A tryptophan, set in a helix among small alanines and charged side chains, is the landmark of this site on a FadR/GntR family transcriptional regulator from Sulfitobacter indolifex. The binder is a nanobody of 112 residues. Every structure and outcome here is computed, so the verdicts reflect predicted interface scores and not measured affinities.

Target sequence: MTSTERRRLLKQTIVARRGVEIMIAELAVAEATDAALDGVESYLKHADSDLVRTKLAHAIDLEFEKKVAWATGNPYVAALQDEAHRYFRAVWEAEKIMPHSADVRSAQHWEILASLRARDSKRAVELMTAHLDAQGLGNNPSN

Starting nanobody: EVQLVESGGGLVQAGGSLRLSCVASGIPVSKLHVAWYRQPPGNERDWVATIINSKLNYADSVKGRFTVSRDNAKNTLYLQMNSLEPEDTATYYCWDFRNNIWGQGTLVTVSS

In silico complex, binder last:
């Protein structure tokens, strides 16, 4: 498979994910309790530890998005996300693409959580979209 | 424990400048994940800018006019606001979103 063909497949999985993840971000803004968001925060503080960052340095990490989906309290959207993650991961791992650094991923996750706590739907959608595009080497957000 | 206190708000004429300060206590400012939010009178809070791990991001409405900086010696974050417009009128908050600590806010009024 050519590099162009691999990139096309990856982009198609990102398109599928985008719809699901954006819906989840909007739902989390509206429905996630502050207590549920404390669970997401606890995960991010744990993920920031030196040991965990070292283990995740070279692998795609979808656990943050999963925590956000569970924070909505809606198991049906979490199930849809699981399916979209399965498609994305299968193509992404086959391409052996290097992930962003742990620092870059952590910053993106923390900004998304901040938008959820602020109940800022517009910001949450913007941040999630940029995060997904960065993972797939798709459209780069402006510098 | 951890506290953030904003200051520097006031009345300024359109086209003018203000510098807001966010003084941190209980934690080094270098370890904060901070966002500036603003709340216009009678409206929802709007995101203004974020600083994490030395990366800065700005809302499109303020990009090129507002700058965030950090002074570790004074344990202070700054929001430099230039070319102010009446639409910038709001109460401005600094927010440590890693620890979920808000400041009390500082009012900025931009007159035409």
């Amino acid at each position: 498979m050519t590099s162009t063909e691999r990139r096309r497949l990856l982009k198609q999985t990102i398109v599928a994910r985008r719809g699901v993840e954006i819906m989840i971000a909007e739902l989390a803004v509206a429905e996630a309790t502050d207590a549920a968001l404390d669970g997401v925060e606890s995960y991010l503080k744990h993920a920031d530890s030196d040991l965990v960052r070292t283990k995740l340095a070279h692998a795609i990490d979808l656990e943050f998005e999963k925590k956000v989906a569970w924070a909505t309290g809606n198991p049906y959207v979490a199930a849809l996300q699981d399916e979209a993650h399965r498609y994305f991961r299968a193509v992404w791992e086959a391409e052996k693409i290097m992930p962003h650094s742990a620092d870059v991923r952590s910053a993106q996750h923390w900004e998304i959580l901040a938008s959820l706590r602020a109940r800022d739907s517009k910001r949450a959608v913007e941040l999630m979209t940029a995060h997904l595009d960065a993972q797939g080497l798709g459209n780069n957000p402006s510098n | 424990e951890v506290q953030l206190v904003e200051s520097g708000g006031g009345l300024v004429q359109a086209g003018g400048s203000l510098r807001l300060s966010c003084v941190a206590s209980g934690i080094p400012v270098s370890k904060l994940h901070v966002a500036w939010y603003r709340q216009p009178p009678g409206n929802e809070r709007d995101w203004v800018a974020t600083i994490i791990n030395s990366k800065l991001n700005y809302a499109d409405s303020v990009k090129g006019r507002f700058t965030v900086s950090r002074d570790n010696a004074k344990n202070t974050l700054y929001l430099q606001m230039n070319s102010l417009e009446p639409e910038d009128t709001a109460t401005y908050y600094c927010w440590d979103f890693r620890n979920n600590i808000w400041g009390q806010g500082t009012l900025v009024t931009v007159s035409s």

Numbering runs sequentially along each chain, with no antibody scheme applied. The landmark is the target's Trp110, against which the binder lays His33 from CDR1 and Phe97 and Arg98 from CDR3. In CDR2, Thr50 and Ile52 meet target Glu111. The binder's Trp95 covers target Ala114, Arg117 and Ala118, while its framework residues Tyr37 and Trp47 reach Asp120 and Arg123, respectively. Each mutant is made from the working design, the best so far, and compared with it.

## Mutant 1: F97Y

The CDR3 mutation F97Y is predicted to bind far more weakly. The binder's Phe97 rests on target Trp110 and Ala114, but with tyrosine the nanobody has no reliable placement. The only addition is a hydroxyl, which suggests a snug, nonpolar spot where that group finds neither room nor a partner.

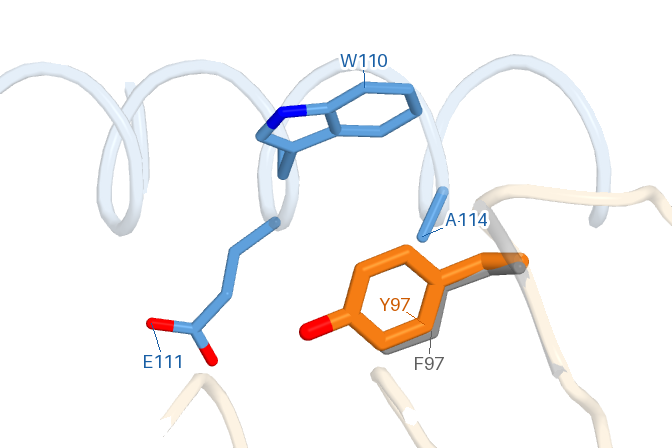
F97Y laid onto the earlier design's pose near Trp110, Glu111 and Ala114, with the old side chain gray, the new one orange and target residues blue. Here and below, any dashes link polar atoms that lie close in one sampled model; the text goes by what most predictions agree on, which may be fewer bonds.

## Mutant 2: I52W, N53E, N99D

Together, I52W, N53E and N99D are far inferior by the score. Beforehand, Ile52 sits against target Ala107 and Glu111, Asn53 has no consistent partner, and Asn99 hydrogen-bonds to target Lys45. The mutant's position is too uncertain to read contacts from. Tryptophan may be too large, or the added negative charge may be unwelcome on an acid-rich surface, but the effects cannot be separated.

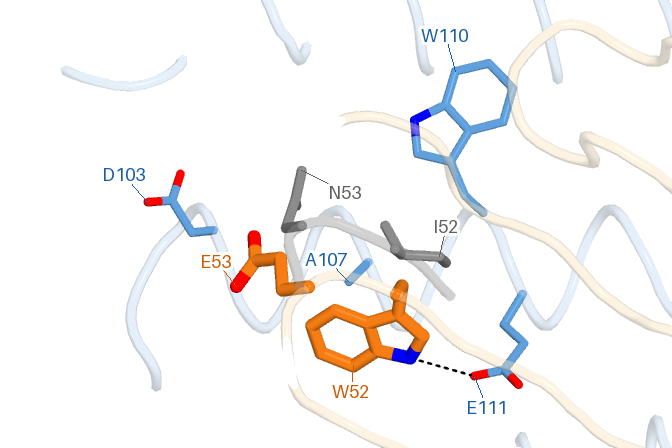
I52W and N53E beside target Asp103, Ala107, Trp110 and Glu111.

## Mutant 3: N100L

With N100L in CDR3, predicted binding is much weaker. Asn100 lies against target Arg117, and the leucine mutant settles into no convincing pose. Leucine is similar in size but nonpolar, so a neutral, polar amide may be the better neighbour for this charged residue.

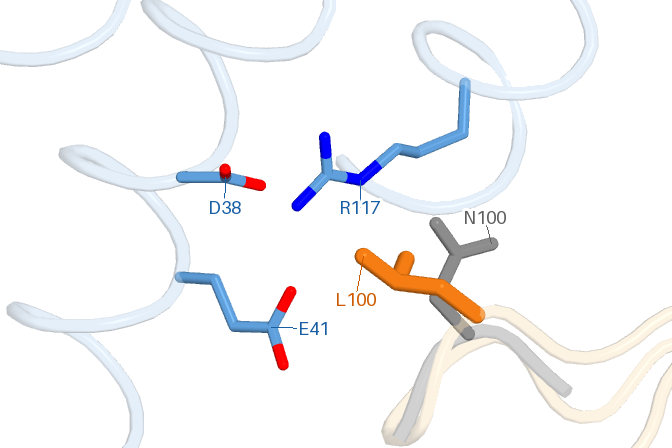
N100L with target Asp38, Glu41 and Arg117.

## Mutant 4: I52Y, F97N, R98Y

Combining I52Y, F97N and R98Y gives a greatly inferior score. In the working design, Ile52 and Phe97 cover the target helix from Ala107 to Ala114, while Arg98 touches Lys45 and Trp110 and forms a salt bridge with Asp48. No dependable complex emerges once they are replaced. Added bulk at 52, the lost ring at 97 and the lost charge at 98 could each contribute.

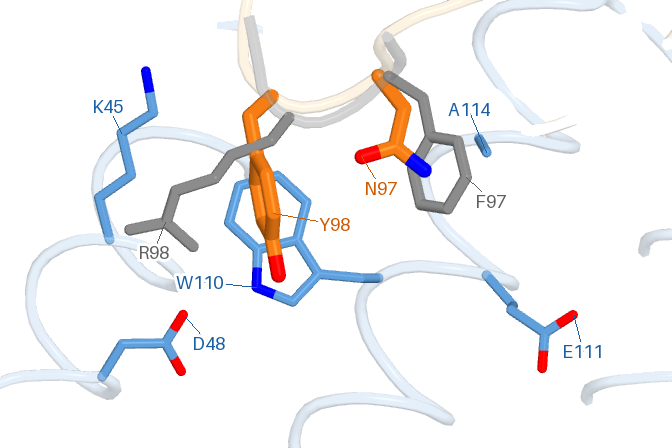
R98Y and F97N laid onto the earlier design's pose, with target Lys45, Asp48, Trp110, Glu111 and Ala114.

## Mutant 5: H33F

The CDR1 mutation H33F is predicted to bind more tightly, and it enters the working design. Histidine and phenylalanine both lean on target Trp110, so the partner is unchanged. The gain probably comes from the ring itself: phenylalanine offers the indole a slightly larger, wholly nonpolar face, with no nitrogens to strip of water.

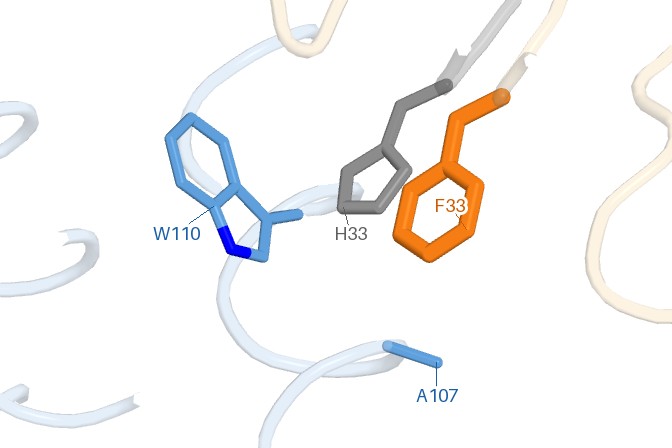
H33F next to target Ala107 and Trp110.

## Mutant 6: T50Y

By the score, T50Y in CDR2 falls far below the working design. Thr50 nestles against target Glu111 and hydrogen-bonds to it, whereas the tyrosine mutant cannot be placed with confidence. Both residues carry a hydroxyl, but tyrosine holds it at the end of a long, rigid ring that probably crowds the helix.

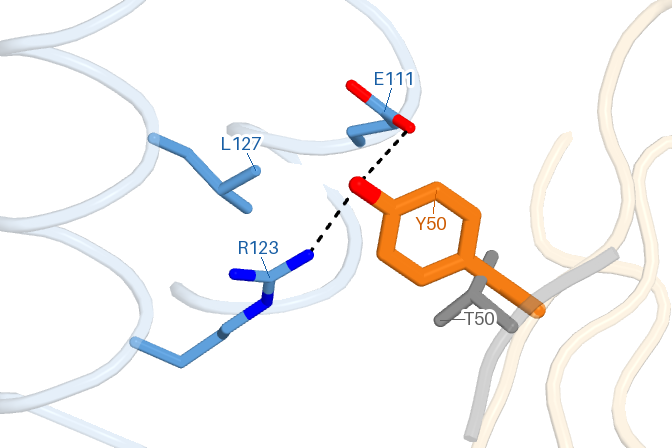
T50Y among target Glu111, Arg123 and Leu127.

## Mutant 7: F33H, K55N, N57D

The mutant carrying F33H, K55N and N57D is expected to bind far more weakly. Before the change, Phe33 touches target Trp110, Lys55 has no regular contact, and Asn57 only grazes target Arg123. Afterwards the pose is unresolved. The starting design docks with histidine at 33, so that reversal is unlikely to be the whole story. The other mutations make CDR2 more negative, which may be costly near target Glu111.

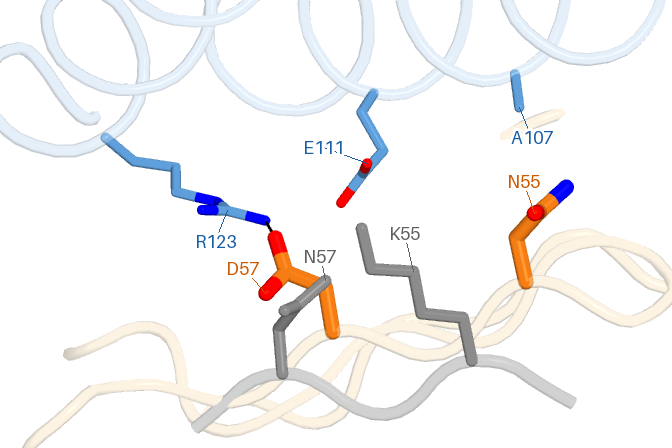
N57D and K55N with target Ala107, Glu111 and Arg123.

## Mutant 8: I52V

I52V is superior by the score and is carried forward. At this stage Ile52 contacts only target Glu111, while the shorter valine touches both Glu111 and Ala107. Perhaps the smaller side chain lets CDR2 settle closer to the helix. The binder's Thr50 also loses its hydrogen bond to Glu111, so that bond appears dispensable.

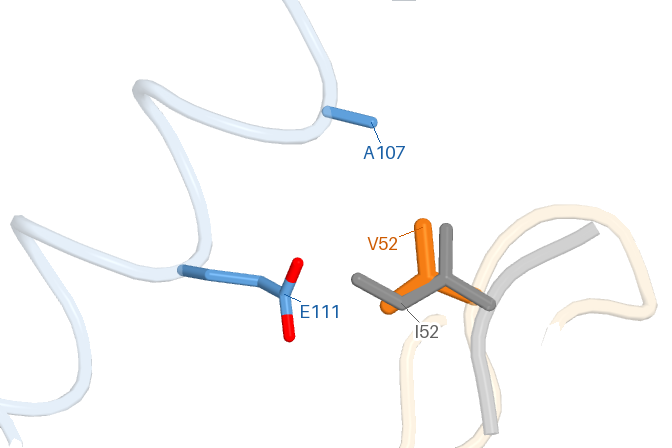
I52V against target Ala107 and Glu111.

## Mutant 9: N53D

Predicted binding weakens with N53D. Asn53 brushes target Asp103 and Ala107, but aspartate keeps no lasting contact, and the binder's Val52 loses its hold on Ala107. Since the two side chains have nearly the same shape, charge is the likely cause: repulsion from Asp103 could push the loop away.

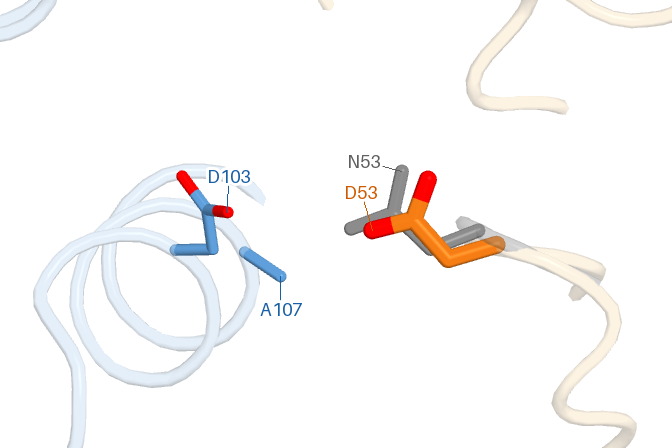
N53D near target Asp103 and Ala107.

## Mutant 10: V52I, N53R, K55R

Made together, V52I, N53R and K55R are predicted to bind more tightly, and all three join the working design. The restored Ile52 keeps valine's contacts with target Ala107 and Glu111 and adds Trp110. Where Asn53 only skimmed the surface, Arg53 forms a salt bridge with target Asp48 and a hydrogen bond to Ser106. Arg55 forms a salt bridge with Glu111, where lysine had no stable partner.

Elsewhere, the binder's Asn57 gains a hydrogen bond to Glu111, and its Arg98 comes up against target Lys45 despite their like charges. Long, positive side chains plausibly suit these acidic residues, though no single mutation can take the credit.

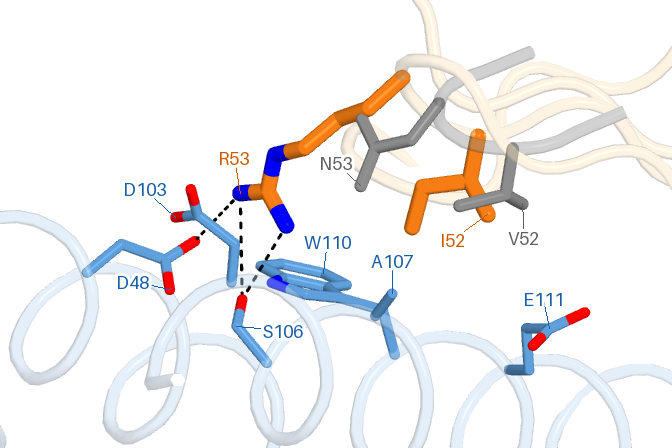
V52I and N53R with target Asp48, Asp103, Ser106, Ala107, Trp110 and Glu111.

## Mutant 11: N100R

N100R proves inferior by the score. Like asparagine, the arginine lies against target Arg117, and it adds salt bridges with target Asp38 and Glu41. However, it also puts a positive charge beside Arg117, and the binder's Arg98 moves off Lys45. Repulsion and a shift in CDR3 may outweigh the new bridges, which often contribute little when exposed to water.

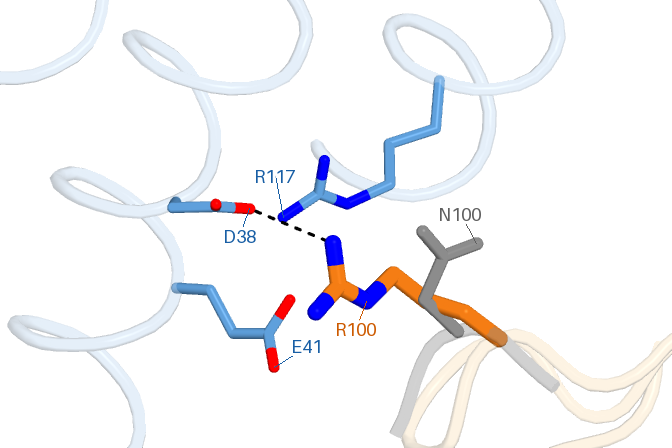
N100R among target Asp38, Glu41 and Arg117.

## Mutant 12: F33S, W95N, N100D

The combination of F33S, W95N and N100D brings a steep drop in predicted binding. It removes the Phe33 ring from target Trp110 and the Trp95 ring from Ala114, Arg117 and Ala118, and it makes position 100, beside Arg117, acidic. No credible pose remains. Losing so much aromatic surface is a likely cause, although the mutations are not tested individually.

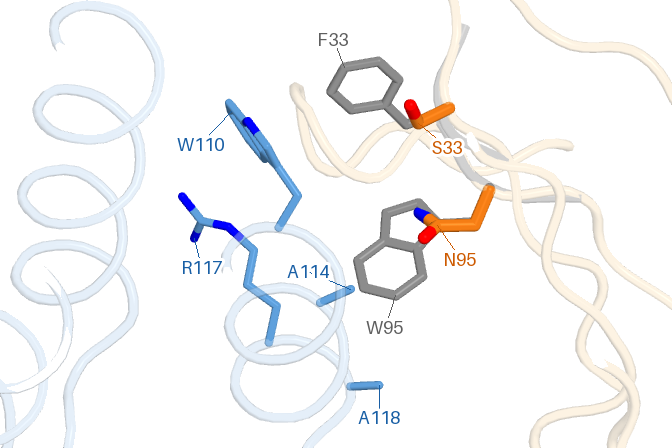
W95N and F33S laid onto the earlier design's pose, with target Trp110, Ala114, Arg117 and Ala118.

## Mutant 13: F97A

On its own, F97A is far inferior by the score. Phe97 now spans target Trp110, Glu111 and Ala114, and trimming it to a methyl group leaves the docking uncertain. Alanine presumably opens a gap in the middle of the interface. Taken with the tyrosine result, this points to a close fit for phenylalanine.

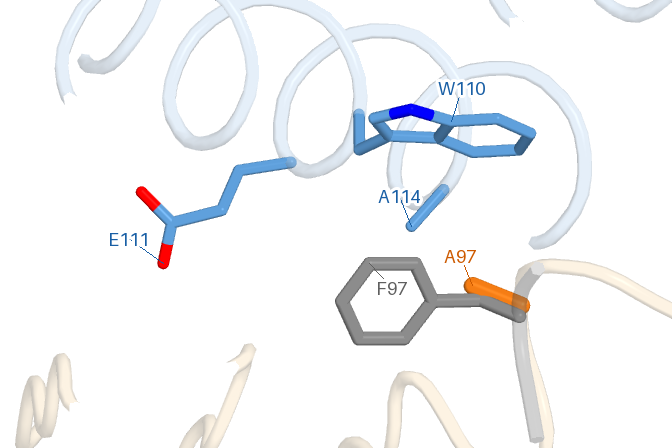
F97A facing target Trp110, Glu111 and Ala114.

## Mutant 14: I52N, F97I, R98P

With I52N, F97I and R98P, the nanobody is predicted to bind much more weakly. A pose survives, so the losses can be traced. Asn52 just brushes target Ala107, giving up isoleucine's contacts with Trp110 and Glu111. Ile97 keeps Trp110 and Ala114 but misses Glu111, and Pro98 keeps Trp110 but leaves Lys45.

The effects spread across the binder: Arg53 loses its bonds to target Asp48 and Ser106, and Asn57 loses its bond to Glu111. Phe33 picks up Ala107 and Glu111, and Thr50 regains its hydrogen bond, but these do not compensate. The central packing may help hold the surrounding polar contacts in place.

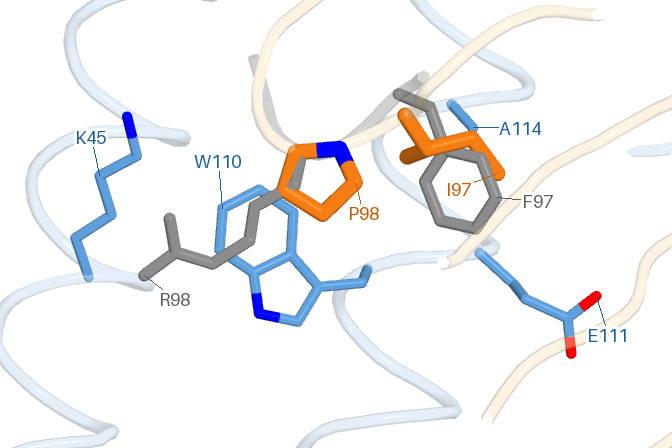
R98P and F97I with target Lys45, Trp110, Glu111 and Ala114.

## Mutant 15: T50Y, R53T, F97I

T50Y, R53T and F97I together are markedly inferior by the score. They replace Thr50 against target Glu111, Arg53 with its links to Asp48 and Ser106, and Phe97 over the central helix. No well-defined complex results. T50Y had that effect alone on an earlier working design, so it may suffice here, but the other mutations could add to the loss.

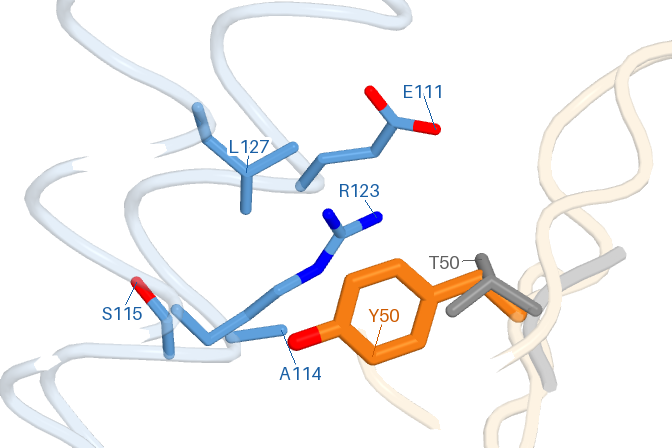
T50Y with target Glu111, Ala114, Ser115, Arg123 and Leu127.

## Mutant 16: F33M

For F33M, the prediction is weaker binding. Methionine still contacts target Trp110, as phenylalanine does, so the partners alone do not explain the difference. A flexible chain may match the indole less well than a flat ring. With histidine also behind phenylalanine, this position seems to favor a side chain that is both aromatic and nonpolar.

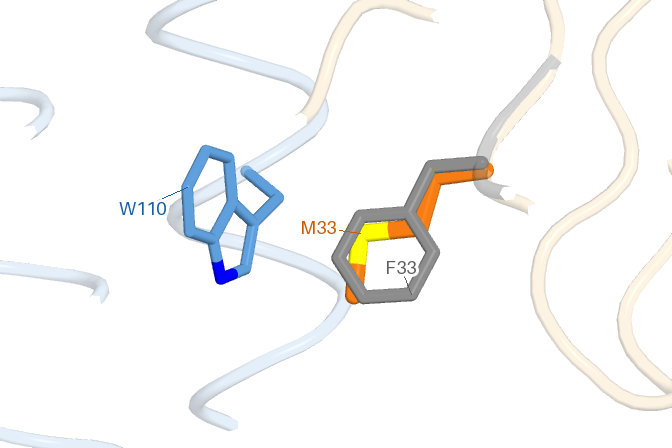
F33M beside target Trp110.

## What the target wants

The best design is mutant 10, which is far superior to the start by the score and has a confidently modelled interface. It differs by H33F, N53R and K55R, since position 52 has returned to isoleucine.

Final nanobody: EVQLVESGGGLVQAGGSLRLSCVASGIPVSKLFVAWYRQPPGNERDWVATIIRSRLNYADSVKGRFTVSRDNAKNTLYLQMNSLEPEDTATYYCWDFRNNIWGQGTLVTVSS

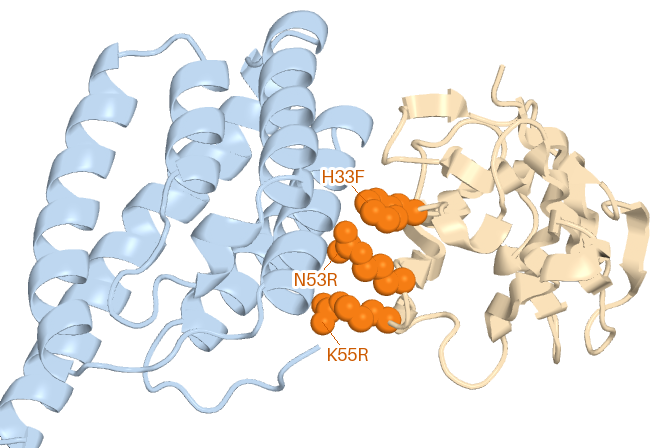
The final complex, with the target pale blue, the binder pale orange and side chains that differ from the start shown as orange spheres.

The predictions favor a nonpolar centre around target Trp110 and the neighbouring alanines. That means phenylalanine at binder positions 33 and 97, and a branched aliphatic residue, isoleucine or valine, at 52. The binder's Trp95, Arg98, Tyr37 and Trp47 also contact the target in both the starting and final designs, though none is tested alone.

Around that centre, the predictions favor positive charge in CDR2, with Arg53 reaching target Asp48 and Arg55 reaching Glu111, a pair supported only as part of a combined change. They also favor keeping the small Thr50 against Glu111 and the neutral Asn100 beside Arg117. They argue against acidic residues in CDR2, especially at 53, tyrosine at 50, tyrosine or alanine at 97, methionine at 33, and leucine or arginine at 100.